# Mutating a nanobody against an ATP-binding cassette protein

The target is an ATP-binding cassette domain-containing protein from Actinomycetes, possibly a single domain of it: MRLDRPGGGVLLSGGQLSRHSGEFIAVVGASGSGKSTLLRALAGLHPPREGSVHLDARPLSDTAADRDSLTLRRIQYIGQNPRDELNPAHRATGIVSRPLRTFTGLPRAAARQAALGALASLGLDPEAARRRPGGLSGGQRQRVALARAVAARPGILLADEVTSALDAETAAALLDVLDGLRADGLAVLMATHDPDVAARADRVLRLDAGALVPLPTPDQPEGTR

The starting nanobody, numbered sequentially along its chain: QVQLQESGGGLVQPGGSLRLSCAASGRISSNDAMSWFRQAPGKEREFVATALWSGGSAFYADSVQGRFTVSRDNAKNTVYLQMNSLKPEDTAVYYCAIINLFRLRSLGVYWGQGTQVTVSS

Computed backbone of the complex, before any changes:
Amino acid sequence: MRLDRPGGGVLLSGGQLSRHSGEFIAVVGASGSGKSTLLRALAGLHPPREGSVHLDARPLSDTAADRDSLTLRRIQYIGQNPRDELNPAHRATGIVSRPLRTFTGLPRAAARQAALGALASLGLDPEAARRRPGGLSGGQRQRVALARAVAARPGILLADEVTSALDAETAAALLDVLDGLRADGLAVLMATHDPDVAARADRVLRLDAGALVPLPTPDQPEGTR
Amino acid sequence: QVQLQESGGGLVQPGGSLRLSCAASGRISSNDAMSWFRQAPGKEREFVATALWSGGSAFYADSVQGRFTVSRDNAKNTVYLQMNSLKPEDTAVYYCAIINLFRLRSLGVYWGQGTQVTVSS
Repeated sequence: MRLDRPGGGVLLSGGQLSRHSGEFIAVVGASGSGKSTLLRALAGLHPPREGSVHLDARPLSDTAADRDSLTLRRIQYIGQNPRDELNPAHRATGIVSRPLRTFTGLPRAAARQAALGALASLGLDPEAARRRPGGLSGGQRQRVALARAVAARPGILLADEVTSALDAETAAALLDVLDGLRADGLAVLMATHDPDVAARADRVLRLDAGALVPLPTPDQPEGTR
Repeated sequence: QVQLQESGGGLVQPGGSLRLSCAASGRISSNDAMSWFRQAPGKEREFVATALWSGGSAFYADSVQGRFTVSRDNAKNTVYLQMNSLKPEDTAVYYCAIINLFRLRSLGVYWGQGTQVTVSS
């Protein structure tokens, strides 16, 4: 992906961010380096300071997508604070089943059952899945946000610190679910400060002073790891 | 991958009963939603019934509530649709489906080939 300015300037330097089938790119950097702002700008949720965001309309390995979804395929964003991004009036099953109905055409009852199954796969039992976001833990809200994003059948997932509130076992389980989806062609761009999460990425980029700088492969550690 | 094969369709008189089977090849997750749909000639495919493989509550379309029942045989990877008090309006091709967002490539939905049910007066 590439972030450009109007008038021919490049707001983000460090080369072109290309989409590959199933690629996991980690974005690292100090708190306040602008990782969240970058992801929100790519998602169309935060206007860039200057210029505009342009994404290549060709999804990675997604050329076999059904009906003109290739031109309408959504980029999905999961923020660091899902309480602010989940509709507080909806139960978790409703939050997940709504995009599922939109993109699959499933009847309401079938979509609700699929949402229950998806949430159970992420460790939400049926009782928790029937609650509104206010009745869920931070980690449970993150799992609802992930299930909602996946139900929209994205080509690209933008994830902002989505494992930071999870214990190691739960975080590993979430990353394993993402690995399965990447095998189906989902590209993932994740902002993280956790070196264990970054070590699972295919590429690591550091956001420093408004520039994306590629880091060495994970098997060539620097003193900063 | 999962493949689905329906069987047990046929011709039955009004008020009769029939049991459909849906055999799955491959592993079924406890979180898979097993669903039945039907399509009458010239109509859109409509929902009939659904249940999680793990058990729990099943849900039915209003038109079949109280007449149709979903059951499972875990050892055979098979889901059943018991259809009682059949009506001419139940005439359709019946499809089995597996729905799991995190497991299936094809939009998270796998369909069987269908089996014909004809209720003839």

All structures and effects on binding here are computed predictions, and none has been tested in the lab.

Mutant 1 is R105->L. In the starting design, our first baseline, this CDR3 arginine forms a salt bridge with the target's D184 and a hydrogen bond to the backbone of A183. Basically, R105->L pushes predicted binding downward. The mutant has no reliable pose to inspect, but leucine can supply neither the charge nor the side-chain hydrogen bond, which probably explains the loss.

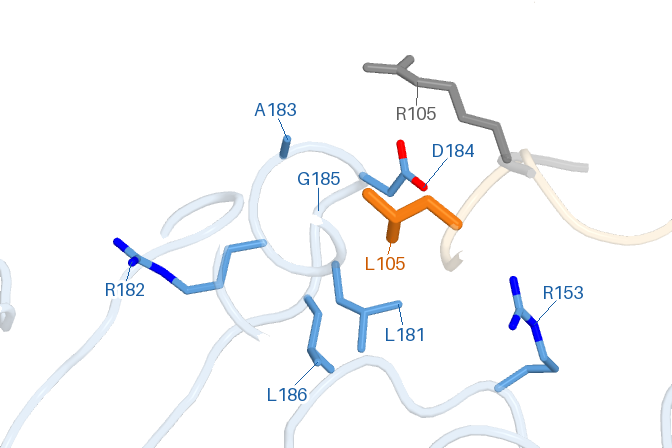
R105->L overlaid on the baseline pose near the target's A183 and D184, with the old side chain in gray, the new one in orange and target residues in blue. The close-ups each come from a single predicted structure, whose polar contacts are dashed; only those that persist from model to model count as bonds in the text.

Mutant 2 is F102->L. The binder's F102, also in CDR3, rests against a hydrophobic patch formed by the target's A118, L122, V150, V177 and L181. Adding F102->L should make binding weaker, and the modeled placement becomes uncertain. Leucine is greasy too, but it may be too small to reach across the patch as the ring does.

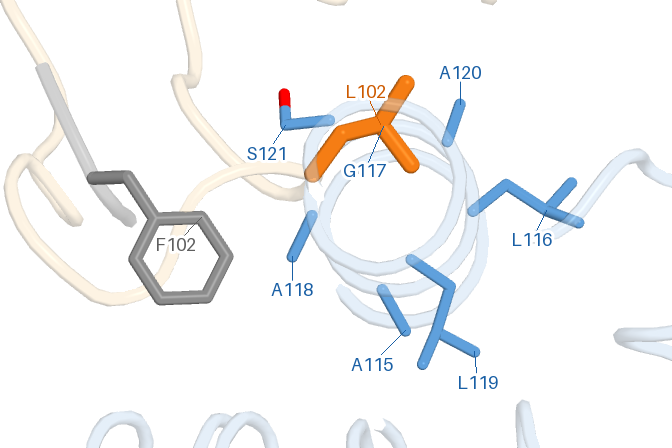
F102->L overlaid on the baseline pose, beside the target's G117, A118 and S121.

Mutant 3 is L52->M/S57->I, both in CDR2. L52 lies against the target's G117, while the backbone of S57 hydrogen-bonds to the target's Q113. For the binder carrying this pair, the predicted association is disfavored relative to the baseline. No dependable pose emerges. Methionine's flexibility or isoleucine's branching could unsettle the loop, but we can't tell which mutation matters.

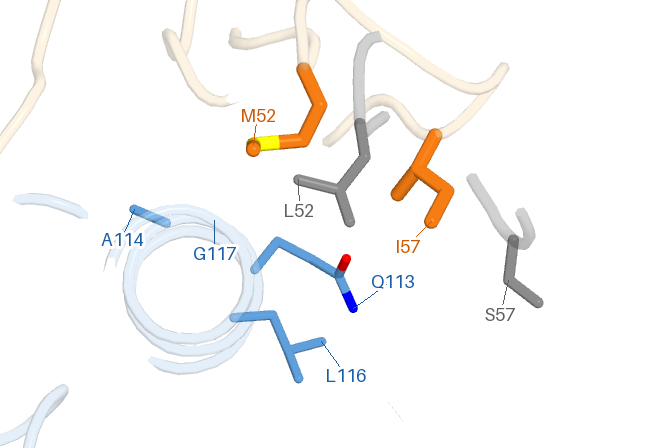
L52->M/S57->I next to the target's Q113, A114 and G117.

Mutant 4 is F102->S, which puts a small polar residue where the ring meets the target's hydrophobic patch. Swap it in and the nanobody ends up a weaker binder in the prediction, with its position unresolved. Serine would leave much of the patch uncovered. Together with the leucine result, this suggests the site needs a large nonpolar surface.

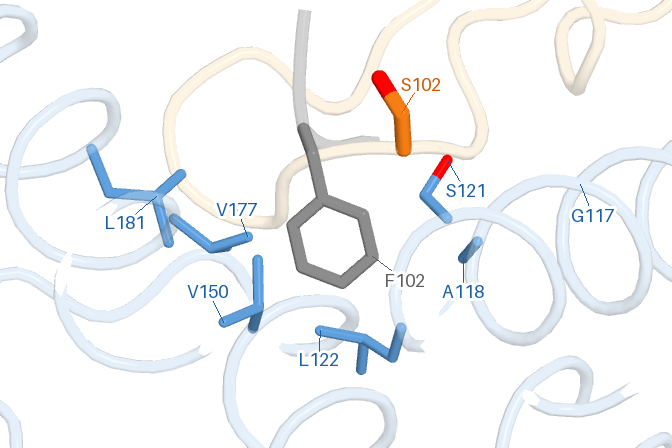
F102->S overlaid on the baseline pose, with the target's A118, L122, V150, V177 and L181.

Mutant 5 is N31->I. This CDR1 asparagine touches G117 and A120 on a target helix and hydrogen-bonds to S121. Basically, N31->I sends computed binding downward. The model doesn't settle on an arrangement, but isoleucine has no polar group to offer the serine hydroxyl, a likely cost.

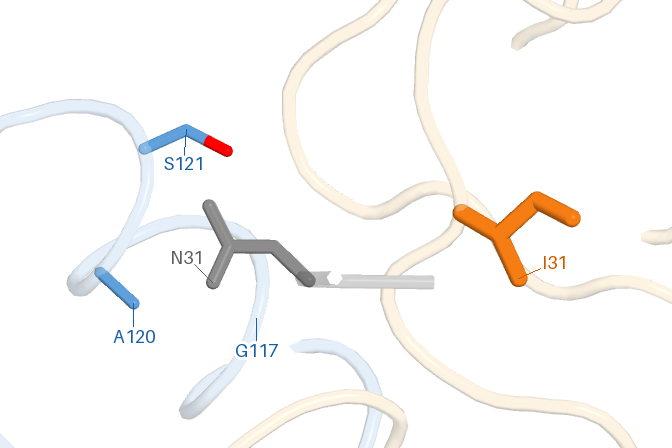
N31->I overlaid on the baseline pose, facing the target's G117, A120 and S121.

Mutant 6 is N31->L, replacing that same partner of the target's S121 with a side chain closer to asparagine in shape. Adding N31->L is expected to make binding much weaker, again without a trustworthy pose. A similar outline apparently can't stand in for the amide's hydrogen bond. Why leucine fares worse than isoleucine is unclear.

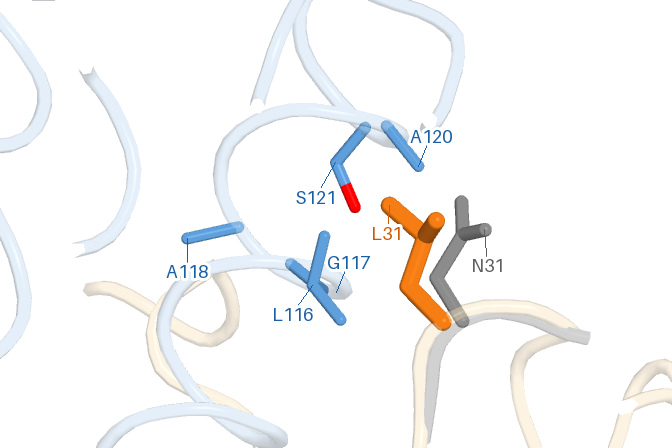
N31->L overlaid on the baseline pose, along the target's G117, A120 and S121.

Mutant 7 is L101->D/F102->H. The binder's L101 nestles against the target's L100, A118 and A151, and its backbone hydrogen-bonds to R153. Next door, F102 covers the hydrophobic patch. With both mutations, the modeled association is less favorable than the baseline's, and the docking is ambiguous. Burying a charge and a polar ring against nonpolar residues is probably expensive, though their separate costs are unknown.

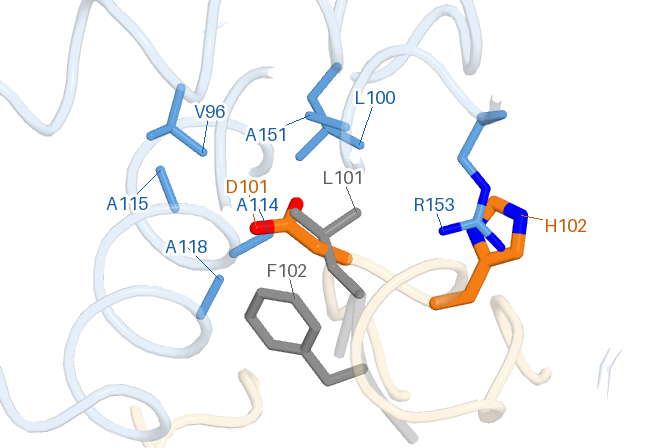
L101->D/F102->H overlaid on the baseline pose, among the target's V96, L100, A118, A151 and R153.

Mutant 8 is N31->H, which offers the target's S121 a polar ring in place of the amide. Swap in N31->H and the nanobody is predicted to be a far weaker binder. It can't be placed with any certainty. Histidine can form hydrogen bonds, so polarity alone seems insufficient. The ring may be too bulky this close to the helix, or may point its nitrogens the wrong way.

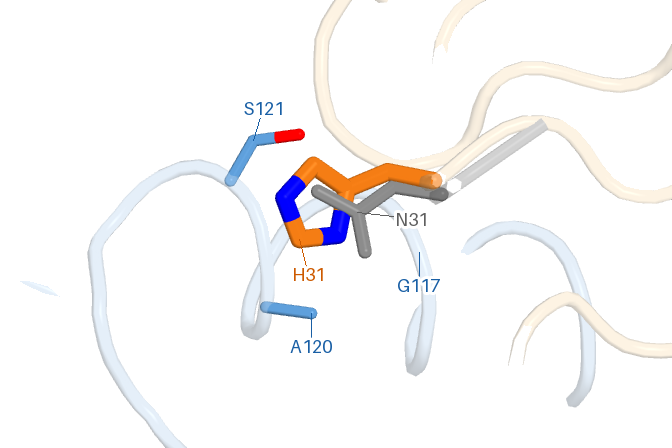
N31->H overlaid on the baseline pose, near the target's G117, A120 and S121.

Mutant 9 is L104->Y. This CDR3 leucine only grazes the target's R153 and D184. Basically, L104->Y pushes predicted binding upward, and it becomes the baseline. The tyrosine lies against the target's V150, R153, P154, L181 and D184. Its backbone hydrogen-bonds to R153, and it makes another hydrogen bond to the backbone of P154. A ring with a polar tip plausibly suits this spot, where nonpolar side chains sit beside available backbone groups.

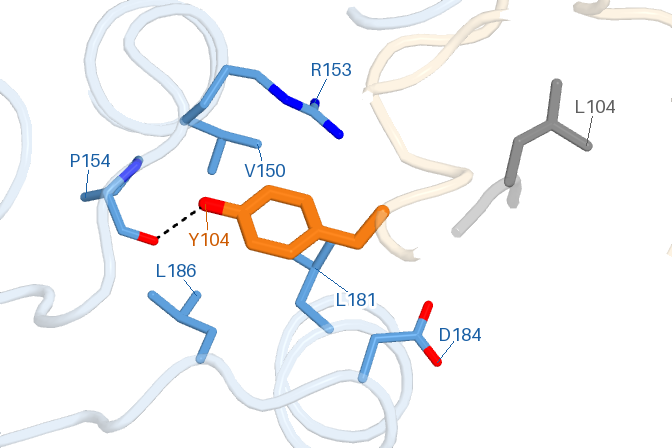
L104->Y with the old binder overlaid on the new pose, surrounded by the target's V150, R153, P154, L181 and D184.

Mutant 10 is L52->F/Y104->L. In the current baseline, L52 touches the target's Q113, and Y104 makes the contacts just described. Adding this pair should make binding tighter, so it takes over as the baseline. F52 reaches both Q113 and A114 of the target. The restored L104 now sits against R153, L181, D184 and L186, with a hydrogen bond from its backbone to D184. Elsewhere, the binder's N31 gains a hydrogen bond to the backbone of G117, and several framework and loop contacts rearrange. This design differs from the start only by L52->F, so the phenylalanine accounts for the net gain, perhaps by seating a broad face on the helix. We can't say whether keeping the tyrosine would add to it.

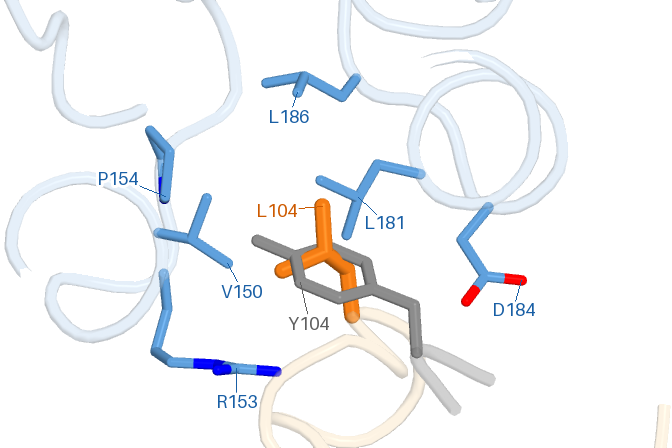
The Y104->L mutation beside the target's R153, P154, L181, D184 and L186.

Mutant 11 is N31->D. The asparagine now hydrogen-bonds to both the target's S121 and the backbone of G117. For the binder carrying N31->D, the computed association is strongly disfavored relative to the baseline, and no convincing pose is found. Aspartate is nearly the same shape, but it brings a negative charge and cannot donate a hydrogen bond to a backbone carbonyl. All four replacements fit the idea that this site needs a small, neutral amide.

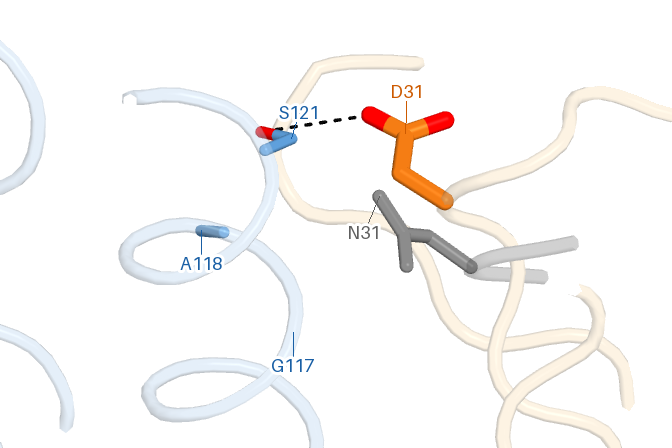
N31->D alongside the target's G117, A118 and S121.

Mutant 12 is F52->P/R103->G. F52 leans on the target's Q113 and A114, and the binder's R103 hydrogen-bonds through its backbone to the target's R153. Swap in both and the model gives a much weaker binder whose placement is in doubt. Proline removes the aromatic face and constrains CDR2, while glycine may loosen CDR3. Either could be responsible.

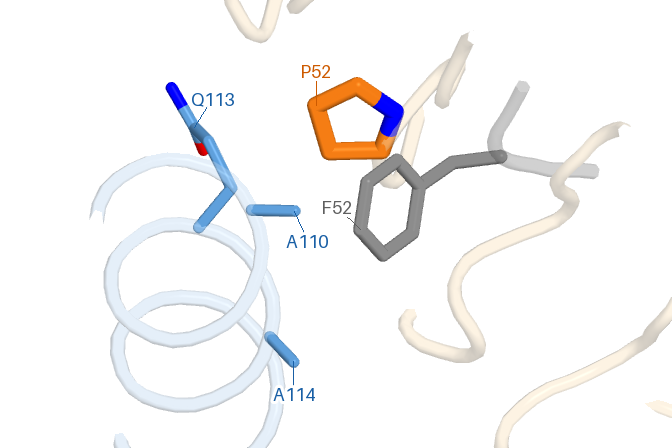
The F52->P mutation by the target's A110, Q113 and A114.

Mutant 13 is F102->Q/R103->Y. F102 covers the hydrophobic patch and also touches the target's S121, while R103 makes its backbone bond to R153. Basically, this pair moves predicted binding downward. The binder shifts, and both new side chains merely brush S121. The binder's N31 loses both hydrogen bonds and L101 leaves the target's A118, although a few contacts form elsewhere, including L104 with the target's L122. Losing the F102 anchor would fit the earlier results, but the tyrosine may contribute too.

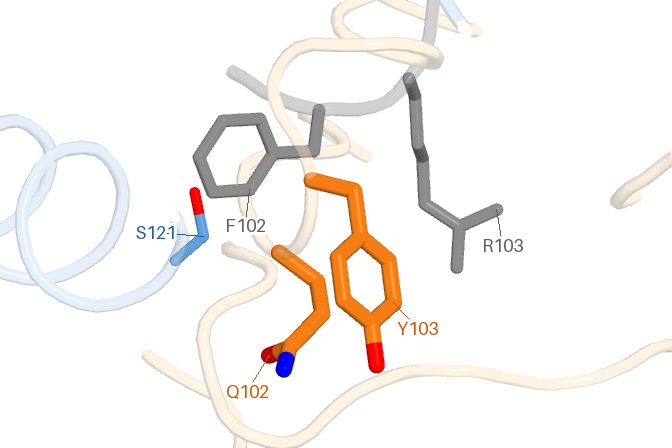
F102->Q/R103->Y with the old binder overlaid on the new pose, near the target's S121.

Mutant 14 is L107->N. This CDR3 leucine rests on the target's R153. Adding L107->N should make binding tighter, and the mutation is kept. The asparagine makes only glancing contact with the target's F103 and R153. Meanwhile, the binder's L101 picks up the target's L100 and F103, and framework residue F37 meets the target's G105. The asparagine's own contacts don't explain the gain, though a more polar residue here may let the loop settle better.

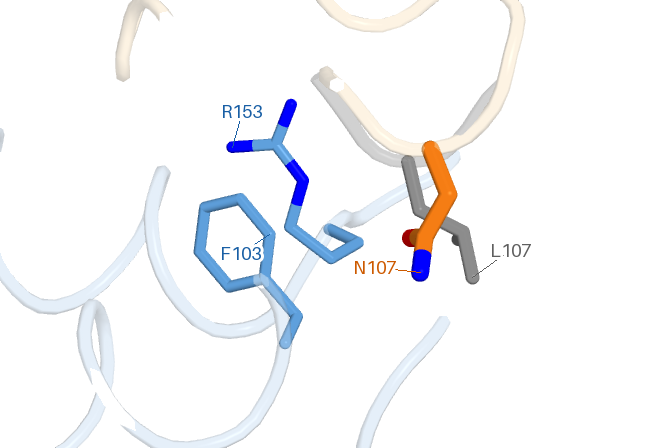
L107->N near the target's F103 and R153.

The best design overall carries L52->F/L107->N. It has a confidently modeled interface and is predicted to bind far better than the start: QVQLQESGGGLVQPGGSLRLSCAASGRISSNDAMSWFRQAPGKEREFVATAFWSGGSAFYADSVQGRFTVSRDNAKNTVYLQMNSLKPEDTAVYYCAIINLFRLRSNGVYWGQGTQVTVSS

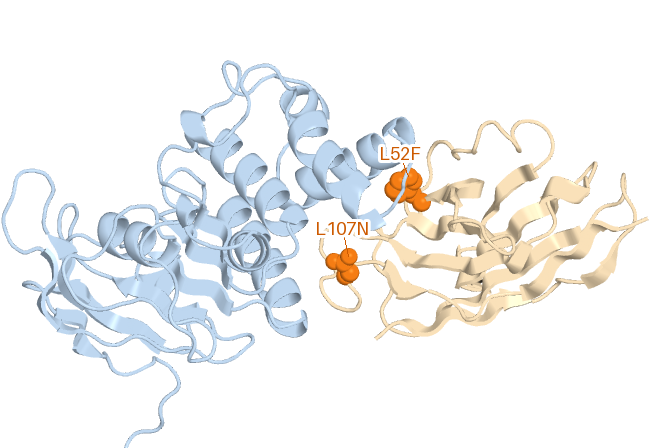
The final complex, with the target in pale blue, the binder in pale orange and the side chains that differ from the start as orange spheres.

So what does this target want? The predictions favor a hydrophobic core supplied by CDR3. The binder's F102 spans the target's A118, L122, V150, V177 and L181, and L101 fills the neighboring space by L100, F103 and A151. Around that core, they favor a positive R105 facing the target's D184, and an asparagine at binder position 31 for the target's S121. Backbone hydrogen bonds from the binder's L101 and R103 to the target's R153 help hold the loop, while framework residues F37 and F47 cover the target's G105 to P107 stretch.

The modeled gains come from the edges: an aromatic ring at binder position 52 against the target's Q113 and A114, and a small polar side chain at 107. Position 104 accommodates leucine or tyrosine, depending on context. The predictions argue against smaller or polar residues at 102, losing the charge at 105, and hydrophobic, bulky or acidic replacements at 31. Aspartate at 101, proline at 52 and glycine at 103 also look risky, though each was tried only alongside another mutation.